# Design review: a two-helix minibinder on a Crp/Fnr family regulator

Target, a Crp/Fnr family transcriptional regulator from Bauldia: MNGVIEDGIAAAMGRAGVPVRTYHQGAVVFVKDDEADCAYVVKTGRVEIREKGRVLESIGPGEIFGEVGMIDRGRRSASAVAIEPTEVHMIDREAFDRLVRGDAEFSLAIMRDLARRLRSMNAHQSPPTGLPLAPGLGGRRSAG

Starting binder, a 64-residue minibinder: PPPPPPGSYEARMREVRRNLTRLLRDIYDRFIADLKGIAPASELDDLRRVIERNEAIVAAQAAQ

In silico complex, binder last:
């Protein structure tokens, strides 16, 4: 049971007072090339990260998405779509910095996500190669 | 090999790797003592290895 990780994130989100946003099934959370000024943590439900019609990742409860553009003020590198009724915590820049500086459980969750992204880059020469669905780093393995 | 053209997908991905690696290192170094209380030692070792591998890749890319 991995509820401990999700509990730690939920507690951190509650302490930070970040707002919750709700999306219906099929709703777009953000679109590729939008400016990125917040990150999200899935509270309930599930989000797919998509590029050029392909599913790159599936993001479930307690997992973060949209954080890359906050790091370098880049644009969204893919689109994010809720594939079922979904609630997310919205984490703006100020809240992100506050959580990272003061909450070890949130920081661990962020580290797990960053490591997942880096491992994916190391395993693939070109991440957007039409690989089969790779839901999170714990799902089916795909080779580039 | 020549560096990728500015603005290319590969140049963007190198920038992303550099920034993710820096952030991961900063969080790890700042919180390692606290993390020992909430994560298994093997997981913390795995995170450190990810950091070190990517720092080496970033350094190699910067030398090109």

## The site

Proteins of this family typically switch genes on or off in response to a signal. The site used here centred on helical residues of the target. Its greasy core ran through V100, A104, L108, M111, L114, A115 and L118, with I71 and F96 at its side. Charged residues surrounded that core: E51, E57, E67, D72 and D97 were acidic, while K32, R54, R101, R112, R117 and R119 were basic.

The binder's helix 1 supplied most of the contact. Its L23, L24, I27, F31, L35 and I38 lay against the greasy core, and L20 sat on R117 and L118. Helix 2 added a second edge, where the binder's E43 paired with the target's R112 and L47, V50 and N54 covered M111, A115, L118 and R119.

Binding was never measured for any of these designs; both the structures and the effects described here were computed by a structure prediction model.

## The middle of helix 1 and the face of helix 2

The first variant, L24P+F31D, changed two buried positions of helix 1. L24 had nestled against the target's M111, L114 and A115, and F31 had covered V100, R101, A104 and S107. The interaction made by the L24P+F31D variant was predicted to lose a great deal of strength against the current lead, which stayed the starting design. Neither new residue had a dependable placement on the target. Proline tends to break a helix and aspartate puts a charge on a greasy surface, so either could plausibly have done the harm; the pair does not show which.

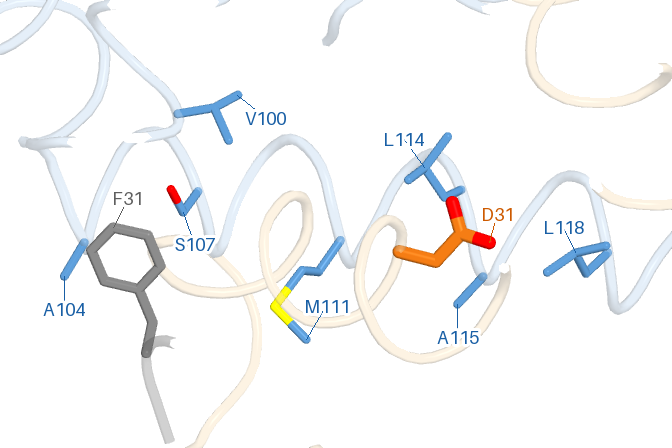
F31D, with the binder's old phenylalanine in gray, the new aspartate in orange and target residues including V100, A104 and S107 in blue, drawn on the earlier design's pose. Dashes in these pictures mark polar contacts in a single prediction; the discussion ignores those that don't recur across predictions.

The next variant, L24V, returned to the same leucine and its contacts with M111, L114 and A115, this time with a smaller greasy side chain. Status of L24V: predicted affinity about the same as the current lead's, so L24 stayed. V24 still touched M111 and L114 but no longer reached A115. Valine probably kept enough greasy surface to make up for its smaller size.

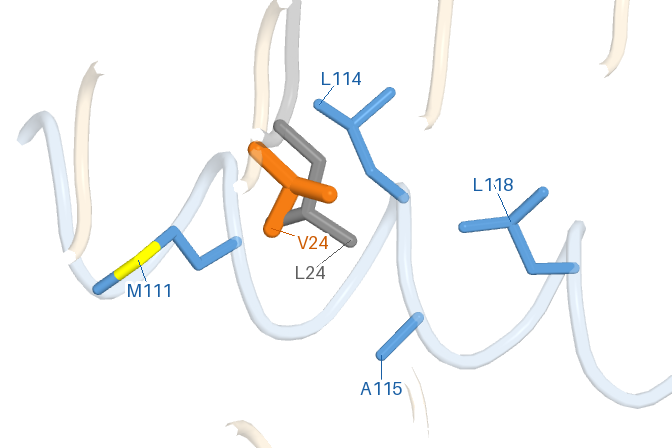
L24V beside the target's M111, L114, A115 and L118.

D46A moved to helix 2, where D46 had only grazed the target's R119. With D46A present, the binder's hold on the target was expected to stay about as it was, and the substitution was not carried forward. A46 made the same marginal contact. Elsewhere, the binder's R12 formed a salt bridge with E51 while coming near the like-charged K32, and L23 reached E67; R30 moved away from R101, and F31 lost S107. The aspartate probably contributed little, given how lightly it had touched the target.

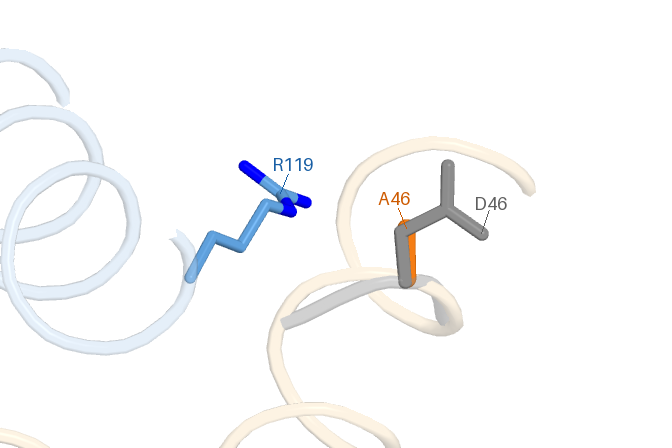
D46A near the target's R119.

## The first turns of helix 1, and R30

R12M+L20P changed two positions nearer the start of helix 1. R12 had made slight contact with the target's S77, while L20 had rested on R117 and L118. The interaction made by the R12M+L20P variant was computed to be far weaker than the current lead's, and both original residues were kept. The model could not place either new side chain reliably. A proline within the helix is a likely cause, but R12M was present too, so the loss cannot be assigned to L20P alone.

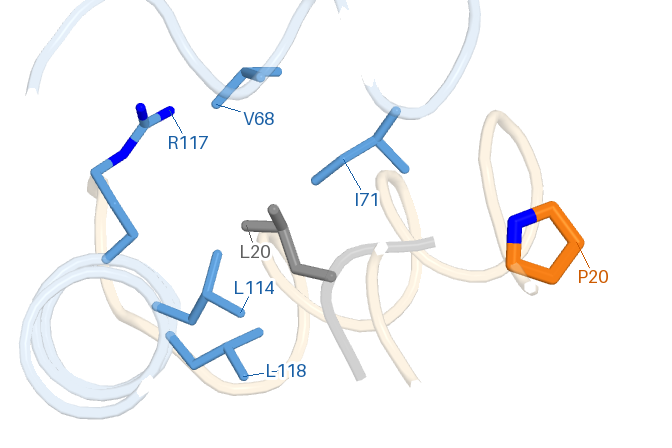
L20P near the target's V68, I71, L114, R117 and L118, drawn on the earlier design's pose.

L20K then tested position 20 alone, exchanging the leucine on R117 and L118 for a long, positively charged side chain. Status of L20K: affinity predicted to be severely diminished versus the current lead, and L20 was retained. No trustworthy set of contacts emerged for K20, so the cause stays open.

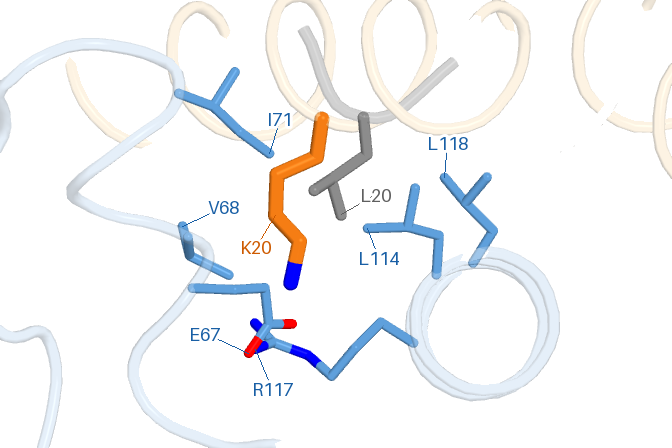
L20K near the target's E67, V68, I71, L114, R117 and L118, drawn on the earlier design's pose.

R30Y addressed a mismatch: the binder's R30 sat close to the target's R101, and both are positively charged. Provided R30Y was present, the modelled grip on the target would neither tighten nor loosen appreciably, and R30 remained in the lead. Y30 lay against R101, and the whole pose shifted. The binder's Y9 came to rest on R54, and R12 gained contact and a salt bridge with E51. Removing the like charge and adding an aromatic ring evidently brought no clear net gain, and these contacts do not show why.

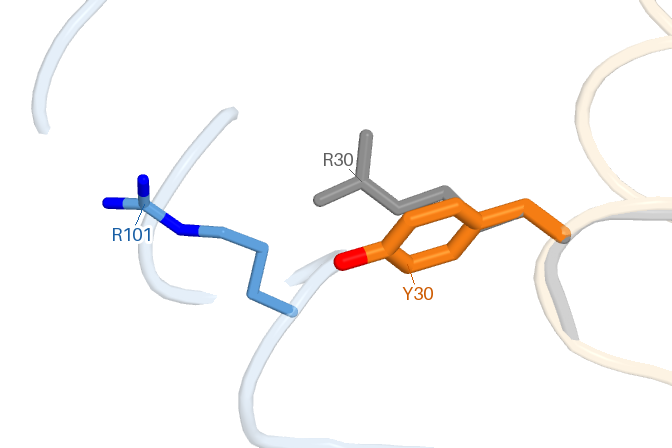
R30Y beside the target's R101.

R12K+R30H changed both arginines at once. R12 had touched S77 only lightly, and R30 had still faced R101. The interaction made by the R12K+R30H variant kept roughly the strength of the current lead, by prediction, so neither substitution was adopted. K12 formed a salt bridge with E51, hydrogen-bonded to the backbone of S77 and lay against that residue, though it also came close to K32. H30 hydrogen-bonded to the backbone of R101. The attraction to E51 may have been partly offset by the like charge of K32, but the two substitutions were not separated.

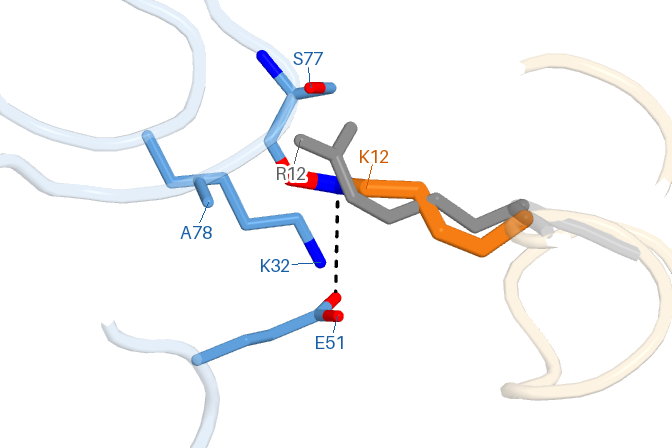
R12K near the target's K32, E51, S77 and A78.

## The loop and the helix 2 edge

Y28V+N54V placed valine on both helices. Y28 had covered M111 from helix 1, and N54 had sat on L118 from helix 2. Status of Y28V+N54V: expected affinity far below that of the current lead, which was left unchanged. The predicted complex gave no firm position for either valine. Y28V removed an aromatic ring and N54V a polar group, and nothing here says which mattered.

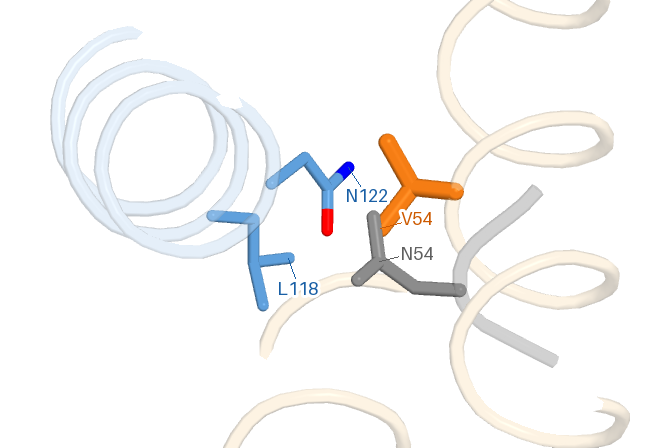
N54V near the target's L118 and N122, drawn on the earlier design's pose.

A39V enlarged a small side chain in the loop between the helices, where A39 had met the target's L108. Provided A39V was present, the binder's hold on the target was predicted to loosen drastically, and alanine was kept. V39 could not be positioned with any confidence. One inference is that the bulkier side chain did not fit where the loop meets the target.

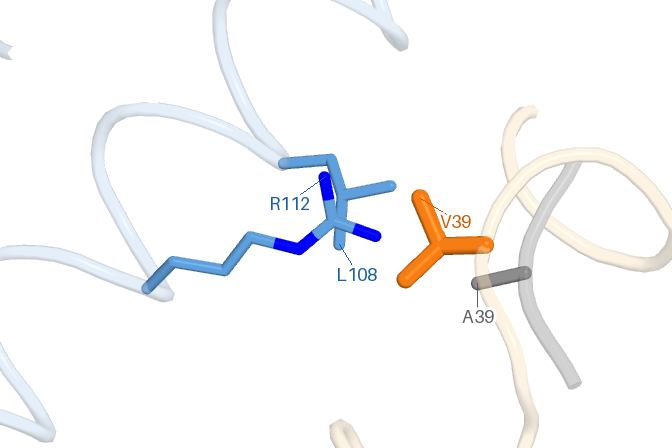
A39V near the target's L108 and R112, drawn on the earlier design's pose.

E43R reversed the charge at the start of the helix 2 contact, where E43 had formed a salt bridge with the target's R112. The interaction made by the E43R variant was forecast to lose most of its strength against the current lead, so E43 stayed. The modelled pose was too uncertain to yield contacts for R43. The likely reason is simple: an attraction between opposite charges was replaced by a repulsion between two arginines.

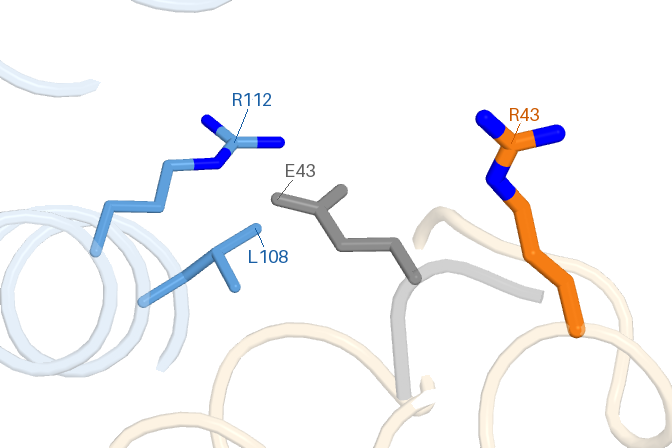
E43R near the target's L108 and R112, drawn on the earlier design's pose.

## Position 15, position 20 and the acidic patch

E15Q neutralised a helix 1 glutamate that had no lasting contact with the target, although the acidic D72 lay nearby. Status of E15Q: predicted affinity essentially retained from the current lead, with E15 left in place. Q15 made no lasting contact either. Removing the negative charge without adding a new interaction appeared to change little.

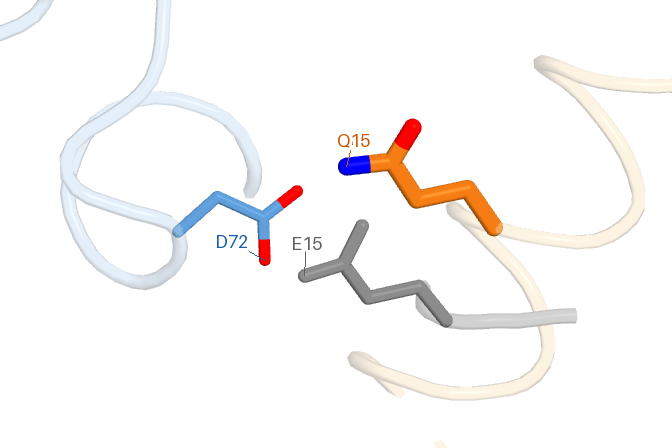
E15Q near the target's D72.

E15R went further at the same position, replacing the unengaged glutamate with a long, positively charged side chain. Provided E15R was present, the binder's hold on the target was predicted to tighten, and this variant became the current lead. R15 formed a salt bridge with D72, and the binder's N19 gained a hydrogen bond to the same residue. Opposite charges meeting at D72 offer a plausible reason.

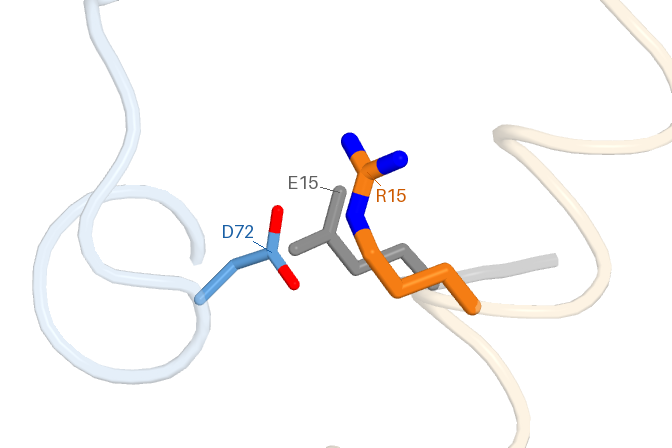
E15R near the target's D72.

L20K was then tried again, now with R15 in the background. In this lead, L20 touched I71 as well as R117 and L118. The interaction made by the L20K variant was again predicted to be far weaker than the current lead's, and L20 was kept. As before, K20 had no reliable placement. R15 alone was evidently not enough to make this lysine acceptable, and there were no contacts to explain why.

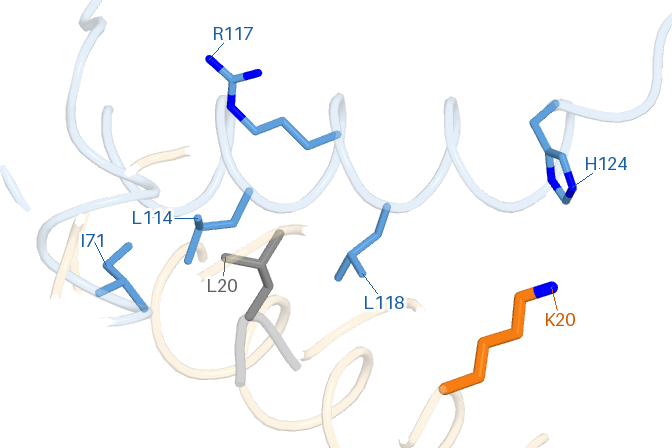
L20K near the target's I71, L114, R117, L118 and H124, drawn on the earlier design's pose.

R15F exchanged the arginine that paired with D72 for an aromatic residue. Status of R15F: affinity predicted to be diminished versus the current lead, so R15 stayed. F15 still lay against D72, but the salt bridge was gone, as were N19's hydrogen bond to D72 and V16's contact with M121. A greasy ring probably could not replace a positive charge beside an aspartate.

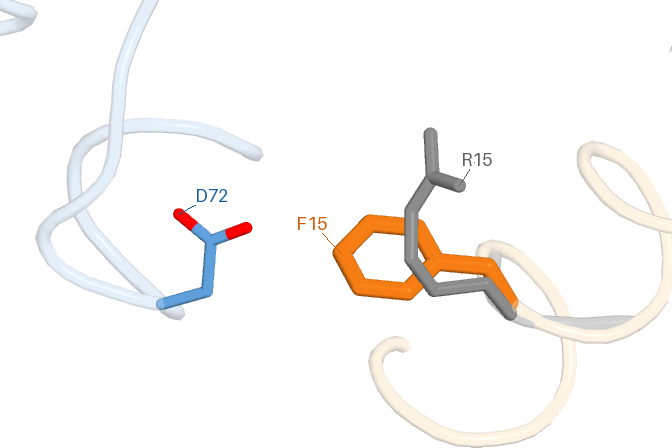
R15F beside the target's D72.

## Helix 1 from position 20 to the loop

L20K+L35H combined the lysine at position 20 with a histidine further along the helix. L20 had rested on I71, R117 and L118, and L35 on L108 and M111. Provided L20K+L35H was present, the binder's hold on the target was expected to tighten, and both substitutions were carried forward with R15. K20 formed salt bridges with E57 and E67 and lay along L114 and L118, despite sitting near the like-charged R117. H35 hydrogen-bonded to the backbone of R101 and touched A104.

Other contacts changed too. The binder's R30 formed a salt bridge with D97, R12 met E51 and L23 reached E67, while M13 lost M121 and F31 lost V100 and R101. The new charge pairs probably helped. L20K had failed alone, but L35H was never tested alone, so the gain belongs to the pair.

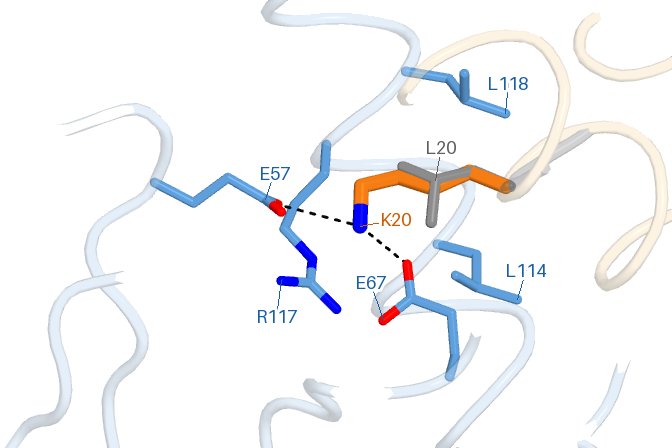
L20K near the target's E57, E67, L114, R117 and L118.

L24N+A39G changed a buried position and the loop together. L24 had contacted M111, L114 and A115, and A39 had contacted L108. The interaction made by the L24N+A39G variant was predicted to keep about the strength of the current lead, and neither substitution was adopted. N24 still touched M111 and L114, while G39 had no lasting contact. The retained contacts at position 24 may explain the tolerance, though the two effects cannot be separated.

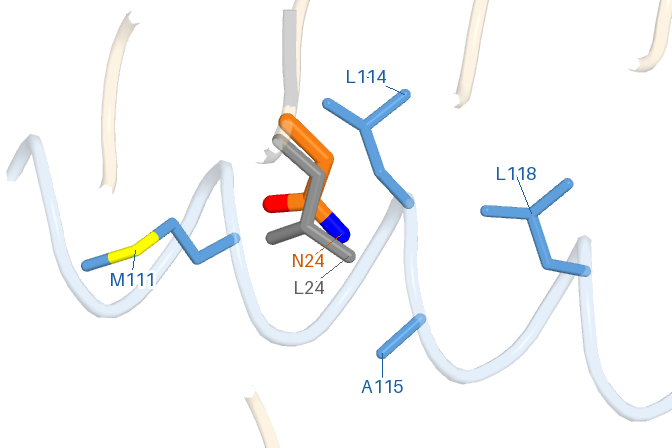
L24N near the target's M111, L114, A115 and L118.

The best design overall was therefore the starting binder with E15R, L20K and L35H, and its predicted affinity was far better than the start's: PPPPPPGSYEARMRRVRRNKTRLLRDIYDRFIADHKGIAPASELDDLRRVIERNEAIVAAQAAQ

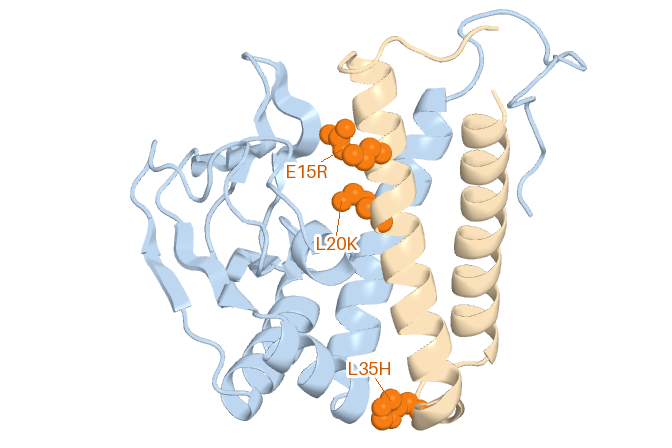
The whole final complex, with the target in pale blue, the binder in pale orange and the side chains that differ from the start as orange spheres.

## What this target wants from a binder

The predictions favor a helix 1 that is greasy in the middle and positively charged where it meets the acidic patch. In the final model, L23, L24, I27 and F31 covered the core from F96 to A115. Position 24 tolerated valine, and asparagine when paired with A39G. Proline there and aspartate at 31 were tested only together, with a severe predicted loss, so both are best avoided.

At position 15, arginine was favored over glutamate, glutamine and phenylalanine. Its partner could change: in the final model R15 hydrogen-bonded to S77, while the binder's R22 took over the salt bridge with D72. The broader lesson is to offer positive charge to this acidic patch.

Position 20 depended on context. Lysine was favored only alongside H35, where it reached E57 and E67; without H35 it failed twice. R30 could be replaced with little predicted effect in the early lead, but in the final model it paired with D97.

On the other edge, the predictions favor an acidic residue at position 43 to meet R112, and a small one at 39, where valine was costly. Y28 and N54 are safest left alone until their substitutions are tested separately.